The site on this target, a DUF6968 domain-containing protein, posed a problem of mixed chemistry. Across a helix and neighbouring strands, greasy methionine, valine and proline lay among polar glutamine, threonine and arginine. A binder had to cover the oily patches without leaving buried polar groups short of hydrogen-bond partners.

Target sequence: MQADRLGKPLFTRTYHYGDGRKLVVRIWNPNKTQAPMFCWYQMGDGSLQRVPGVDPLGALFTAMRAIEMHLSYIRKNTDKELHWKGALPEGELGLPTFYPNDEKKD

Starting design, a 69-residue helical minibinder: MMRELLKEIGADIDENELNEDEIHTVIPAAVLYRAGRGEEFLKYAPEMVPNPTPKQKQIIEALRKKLAQ

A model of the two together, with the target as the first chain:
């Protein structure tokens, strides 16, 4: 599916590299009329991606976790200080993450 | 990071040999696996990866094997 066939993204967020280049993340509204339920997203100029959910909210949450993990991968694999401008606390990517290891409940 | 994700899902693949599309397969697989939803990834893998590369097939089968133990 091409991005223009998905319509306008439901959410966008811009991340920056230390050199000022932008990485624009796009998330589309999960499509309720297609089985399985997917949430589509795009990392910058990359290919369209989708993740499943049993309902639209679940698919959206999973997409946000996948995006967070991919941003973390980019941050670890480049020396270009990928960041969310104005984040509090500084360095936060603003998407769902895993629990801190110092609270070992699992 | 990518090496850790591959190990978690049981995929014996050199992280330096993955292309962009293959990275986009590892990441959702790992996310769903960590959430205890690895079987959901396997169920919908045909839709998410309709024409898998050999490495994408390897990633999917590695997760299937890991969940079957």
């Amino acid at each position: 599916m091409q991005a223009d066939r998905l319509g306008k993204p439901l959410f966008t967020r811009t991340y920056h590299y230390g050199d000022g280049r932008k990485l624009v993340v796009r998330i589309w509204n999960p499509n309720k009329t297609q089985a399985p339920m997917f949430c589509w997203y795009q990392m910058g100029d990359g290919s369209l991606q989708r993740v499943p959910g049993v309902d639209p909210l679940g698919a959206l949450f999973t997409a946000m976790r996948a995006i967070e993990m991919h941003l973390s991968y980019i941050r670890k694999n480049t020396d270009k200080e990928l960041h969310w401008k104005g984040a509090l606390p500084e360095g936060e990517l603003g998407l769902p993450t895993f629990y801190p290891n110092d609270e070992k409940k699992d | 990071m990518m090496r850790e994700l591959l190990k978690e899902i049981g995929a014996d693949i050199d992280e330096n040999e993955l292309n962009e599309d293959e990275i986009h397969t590892v990441i959702p697989a790992a996310v769903l696996y960590r959430a205890g939803r690895g079987e959901e990834f396997l169920k919908y893998a045909p839709e998410m990866v309709p024409n898998p590369t050999p490495k994408q097939k390897q990633i999917i089968e590695a997760l299937r094997k890991k969940l079957a133990q």

All structures and outcomes here were computed, making them plausible but untested predictions. Each mutant was built from, and compared with, the current lead, initially the starting design.

## Mutant 1: position 27

The first substitution was isoleucine 27 to glutamine. In the binder's second helix, Ile27 had rested against the target's Ala66, Met69 and His70. On this prediction, glutamine would make binding much weaker. No reliable bound arrangement emerged, probably because a polar amide suited this largely greasy patch poorly.

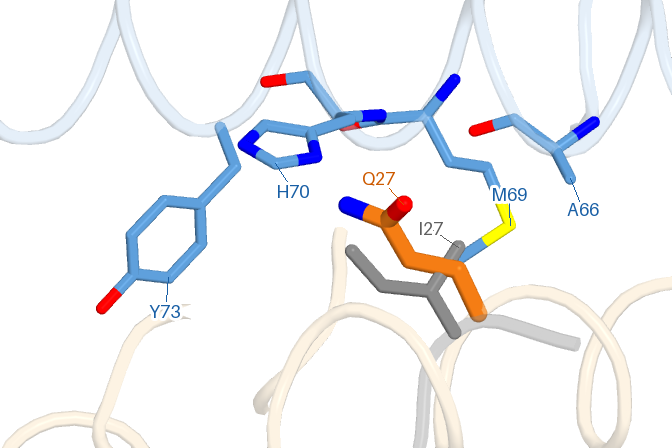
Isoleucine 27 to glutamine beside target Ala66, Met69 and His70, with the old side chain gray, the new one orange and target residues blue. Dashes in these pictures mark polar contacts in a single prediction; only those that persist from model to model count as bonds in the text.

## Mutant 2: positions 27 and 47

Isoleucine 27 to glycine came with glutamate 47 to phenylalanine. Ile27 had covered the target helix, while third-helix Glu47 had touched target Phe38 and hydrogen-bonded through its backbone to Arg50. With both included, the binder was expected to underperform the current lead badly. The model could not place it confidently. Glycine plausibly left a cavity, though neither change was isolated.

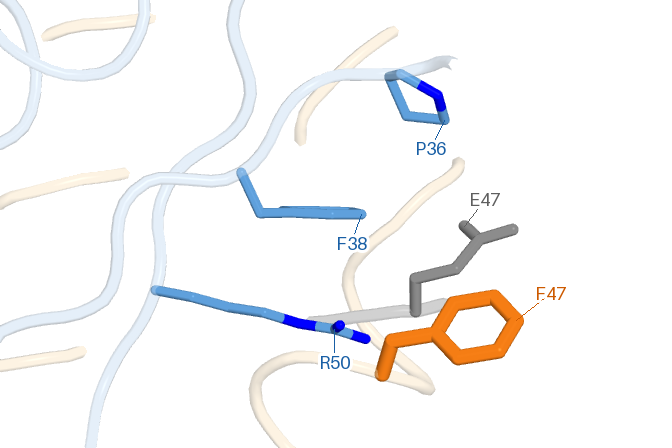
Glutamate 47 to phenylalanine near target Pro36, Phe38 and Arg50.

## Mutant 3: position 1

Methionine 1 to alanine shortened a terminal residue that had lain across the target's Met69, Ser72, Tyr73 and Lys76. Predicted affinity sank below the current lead's. Alanine only grazed target Lys76 and Asn77, and binder Leu32 lost target Thr62. Methionine's length apparently supplied useful coverage.

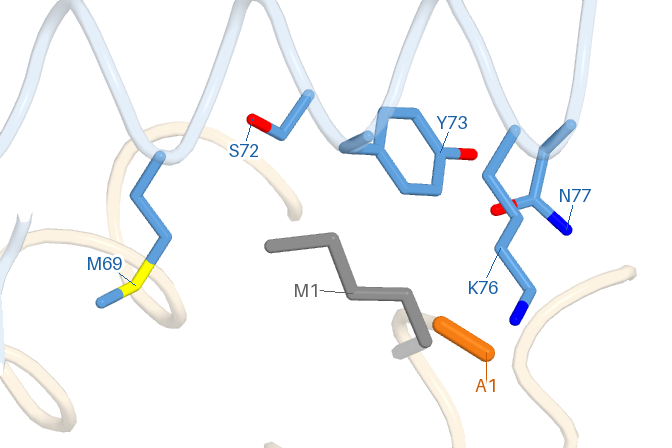
Methionine 1 to alanine near target Met69, Ser72, Tyr73 and Lys76.

## Mutant 4: positions 21 and 37

Aspartate 21 to serine accompanied arginine 37 to asparagine. The originals had hydrogen-bonded to the target's Ser47 and Thr62, respectively. On this prediction, the pair would weaken binding greatly. The complex became uncertain. Both shorter side chains may have fallen short of their partners, but their effects could not be separated.

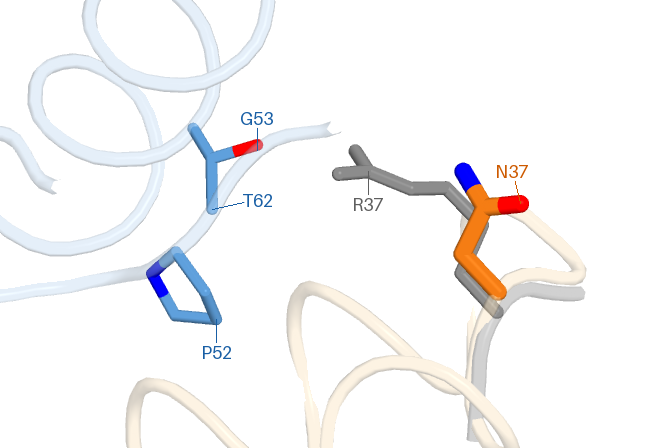
Arginine 37 to asparagine near target Pro52, Gly53 and Thr62.

## Mutant 5: position 47

Glutamate 47 to leucine removed a charge from the residue contacting target Phe38 and Arg50. With leucine included, the binder was predicted to track the current lead closely, and the substitution was not kept. Leucine retained both contacts and added target Pro36. The hydrogen bond used the binder's backbone, which likely explained the tolerance.

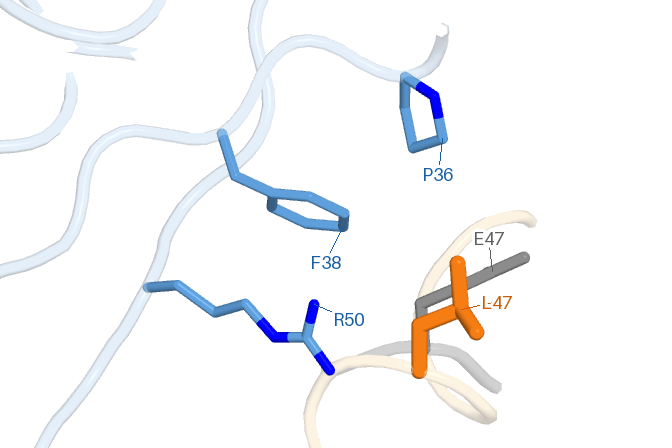
Glutamate 47 to leucine beside target Pro36, Phe38 and Arg50.

## Mutant 6: position 34

Arginine 34 to alanine trimmed a second-helix residue that had leaned on the target's Met69 and Phe98. Computed affinity fell below the current lead's. No dependable docking remained. Arginine has a long hydrocarbon stem, and alanine probably could not replace its cover over these greasy residues.

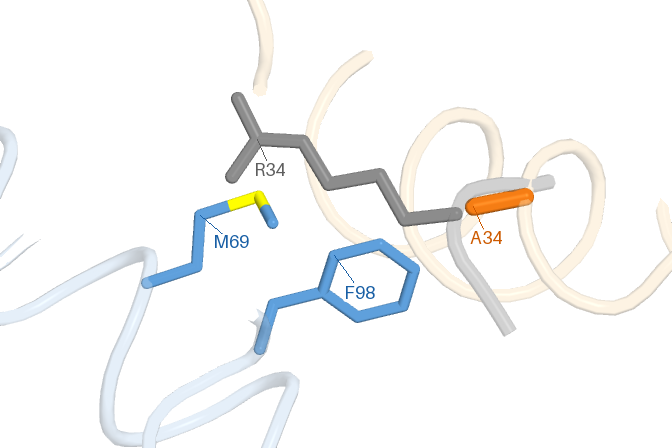
Arginine 34 to alanine near target Met69 and Phe98.

## Mutant 7: position 48

Methionine 48 to tryptophan enlarged a third-helix residue nestled against the target's Phe38, Arg50 and Pro52. On this prediction, tryptophan would make binding far weaker. The model found no convincing complex, suggesting that the rigid double ring could not fit where flexible methionine had.

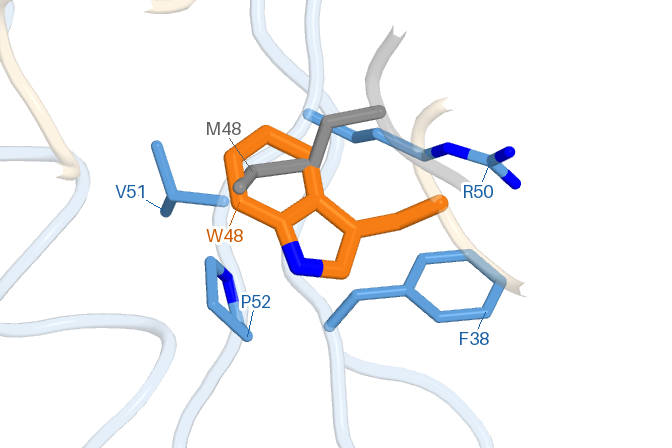
Methionine 48 to tryptophan near target Phe38, Arg50 and Pro52.

## Mutant 8: positions 24 and 35

Histidine 24 to tyrosine was paired with alanine 35 to serine, both in the second helix. His24 had contacted the target's Gln49 and His70, while Ala35 had brushed Arg65. With both included, the binder was expected to outbind the current lead, and it became the new lead.

Tyr24 kept histidine's partners and reached target Met43, and Ser35 hydrogen-bonded to target Arg65, although binder Leu32 lost target Thr62. The larger ring, the new hydroxyl on serine, or both could have helped.

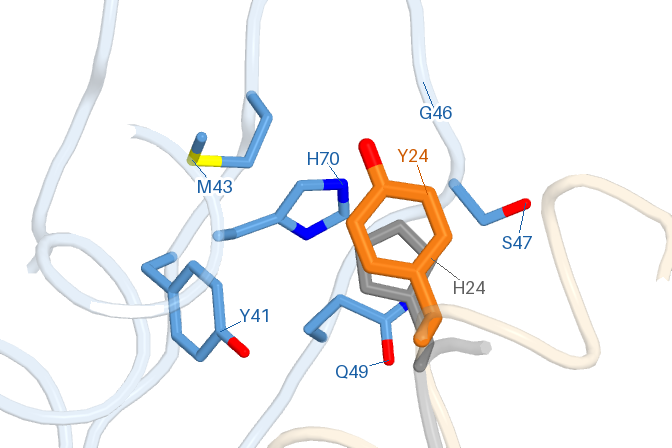
Histidine 24 to tyrosine beside target Met43, Gln49 and His70.

## Mutant 9: positions 27 and 44

Isoleucine 27 to tryptophan came with tyrosine 44 to phenylalanine. Ile27 had touched the target's Ala66, Met69 and His70, and third-helix Tyr44 its Pro36, Phe38 and Pro52. Modelled affinity sank far below the current lead's.

Phe44 kept the same partners. Trp27 traded target Ala66 for Tyr73 and hydrogen-bonded to His70. Despite gains elsewhere, binder Met1 lost target Met69 and Ser72, and binder Ile23 lost target Tyr73. Tryptophan may have crowded its neighbours, though the missing hydroxyl at 44 could also have mattered.

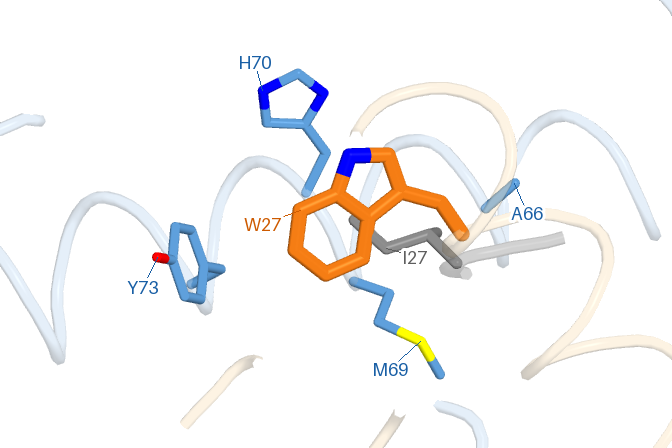
Isoleucine 27 to tryptophan beside target Ala66, Met69, His70 and Tyr73.

## Mutant 10: position 37

Arginine 37 to tyrosine altered a third-helix residue that, in the current lead, hydrogen-bonded to target Thr62 and the backbone of Pro52. On this prediction, tyrosine would weaken binding sharply. The binder's placement became unreliable, presumably because one hydroxyl on a stiff ring could not reproduce arginine's two-way link.

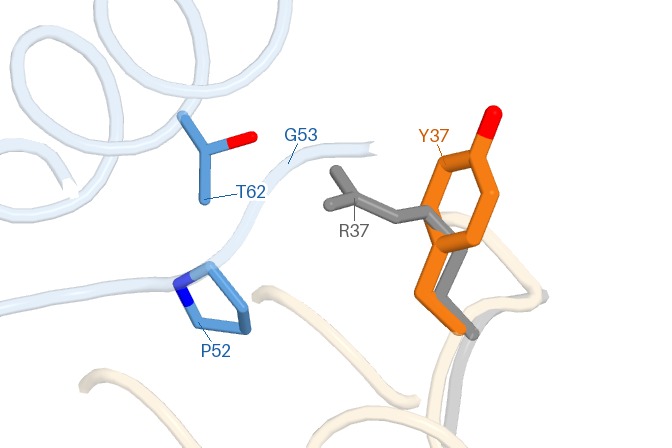
Arginine 37 to tyrosine, laid onto the earlier design's pose, near target Pro52, Gly53 and Thr62.

## Mutant 11: position 47

Glutamate 47 to tyrosine put a ring on the residue adjoining target Phe38 and Arg50. With tyrosine included, predicted binding stayed close to the current lead's, so glutamate remained. Like leucine, tyrosine added target Pro36 and preserved the backbone bond. This tolerance suggested that glycine had been the greater liability in mutant 2.

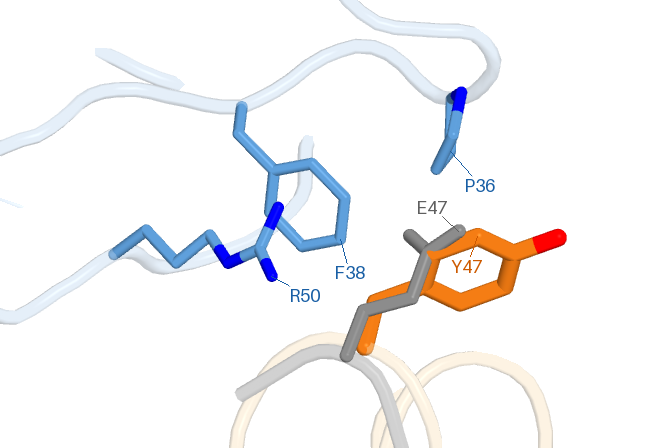
Glutamate 47 to tyrosine beside target Pro36, Phe38 and Arg50.

## Mutant 12: positions 32 and 37

Leucine 32 to phenylalanine joined arginine 37 to lysine. Second-helix Leu32 had touched target Pro52, and Arg37 had bridged that residue's backbone and Thr62. Computed affinity dropped far below the current lead's.

Phe32 reached target Pro52 and Thr62, but Lys37 made no lasting contact. Binder Glu40 also lost target Pro52, and binder Met48 lost target Arg50. Lysine preserved the charge but perhaps not the hydrogen-bond geometry, though this pair alone could not settle the cause.

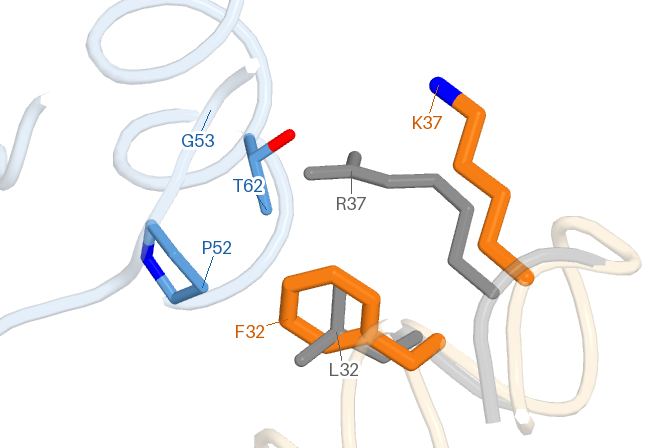
Leucine 32 to phenylalanine and arginine 37 to lysine near target Pro52, Gly53 and Thr62.

## Mutant 13: position 2

Methionine 2 to isoleucine introduced branching at a first-helix residue lying against target Tyr73. On this prediction, isoleucine would make binding much weaker. It still touched Tyr73, while binder Arg34 lost target Met69. These contacts did not explain so large a drop.

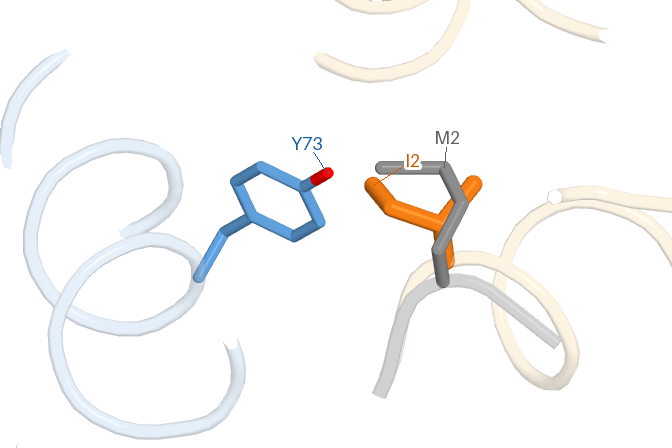
Methionine 2 to isoleucine beside target Tyr73.

## Mutant 14: position 32

Leucine 32 to phenylalanine, now alone, again replaced the side chain resting on target Pro52. With phenylalanine included, the binder was predicted to outbind the current lead, and the substitution was carried forward.

The ring spanned the target's Val51, Pro52 and Thr62, probably covering this patch more fully, although binder Glu40 lost target Pro52. The result pointed to lysine as the problem in mutant 12.

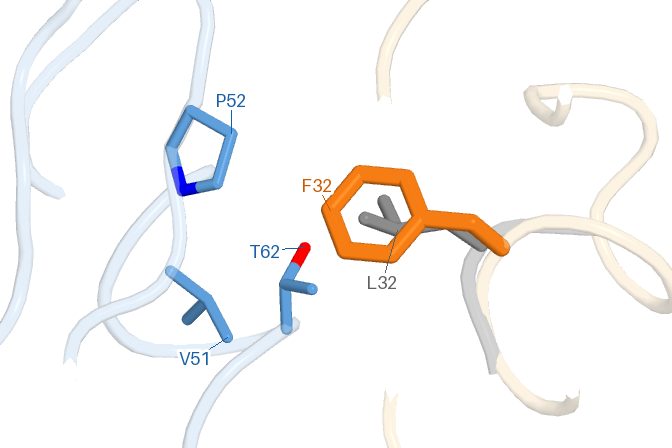
Leucine 32 to phenylalanine beside target Val51, Pro52 and Thr62.

## Mutant 15: position 8

Glutamate 8 to glutamine neutralized a first-helix residue with no persistent target contact. Modelled affinity stayed level with the current lead's, and the change was dropped. Glutamine found no steady partner either, so this charge seemed unimportant.

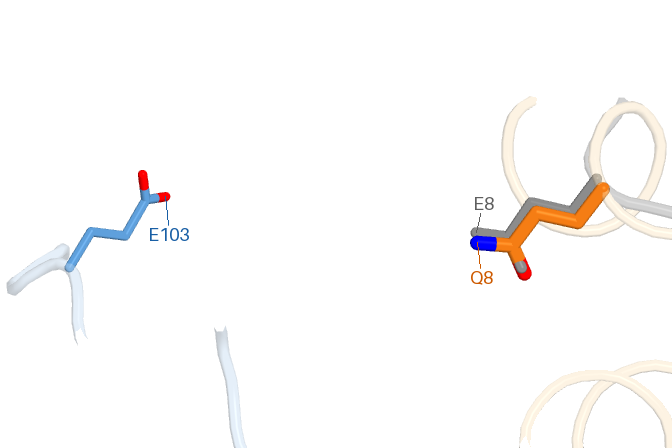
Glutamate 8 to glutamine, shown with target Glu103.

## Mutant 16: position 37

Arginine 37 to glutamine changed the residue linking target Thr62 and the Pro52 backbone. On this prediction, glutamine would weaken binding severely. No trustworthy complex formed. Together with asparagine, tyrosine and lysine, this suggested a need for both arginine's reach and its flat head bearing several hydrogen-bond donors.

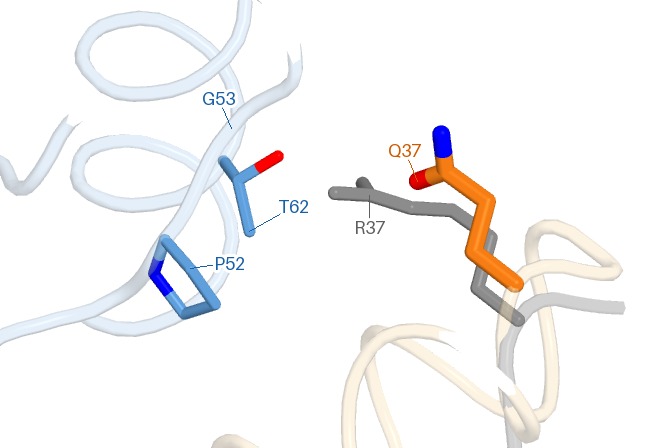
Arginine 37 to glutamine near target Pro52, Gly53 and Thr62.

## Mutant 17: position 28

Proline 28 to lysine lengthened a second-helix residue that had only skimmed target Val51. With lysine included, the binder was expected to outbind the current lead by a wide margin, and it took over as lead.

Lys28 lay along the target's Gln49 and Val51 and hydrogen-bonded to Gln49 and the Arg50 backbone. Binder Glu47 also gained a salt bridge with target Arg50. Lysine's greasy stem and polar tip likely matched this mixed strand, and removing proline may have steadied the helix.

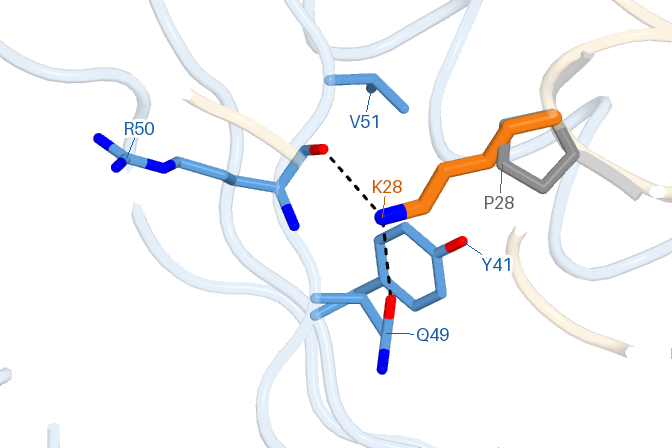
Proline 28 to lysine beside target Gln49, Arg50 and Val51.

## What this target wants

The best design carried Tyr24, Lys28, Phe32 and Ser35. It was predicted to bind far better than the start, with a confidently modelled interface.

Final sequence: MMRELLKEIGADIDENELNEDEIYTVIKAAVFYRSGRGEEFLKYAPEMVPNPTPKQKQIIEALRKKLAQ

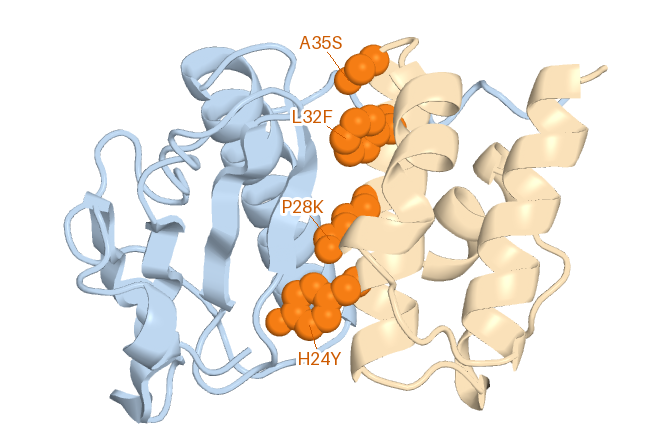
The final complex, with the target pale blue, the binder pale orange and side chains differing from the start as orange spheres.

Against the target helix, the predictions favored a medium-sized hydrophobic residue at binder position 27, methionines at 1 and 2, and a long side chain at 34. Toward the strands, they favored lysine at 28 for target Gln49 and Arg50, phenylalanine at 32 over Val51 and Pro52, flexible methionine at 48, and arginine at 37 for Thr62 and the Pro52 backbone. Tyr24 and Ser35 were favored only as a pair, and serine's hydrogen bond was not among the final design's main contacts.

Positions 8 and 47 tolerated the single changes tried, although Glu47 later formed a salt bridge. The predictions argued against replacing Arg37, trimming positions 1 or 34, swapping in isoleucine at 2 or tryptophan at 48, and making position 27 polar or, less certainly, very small or very large.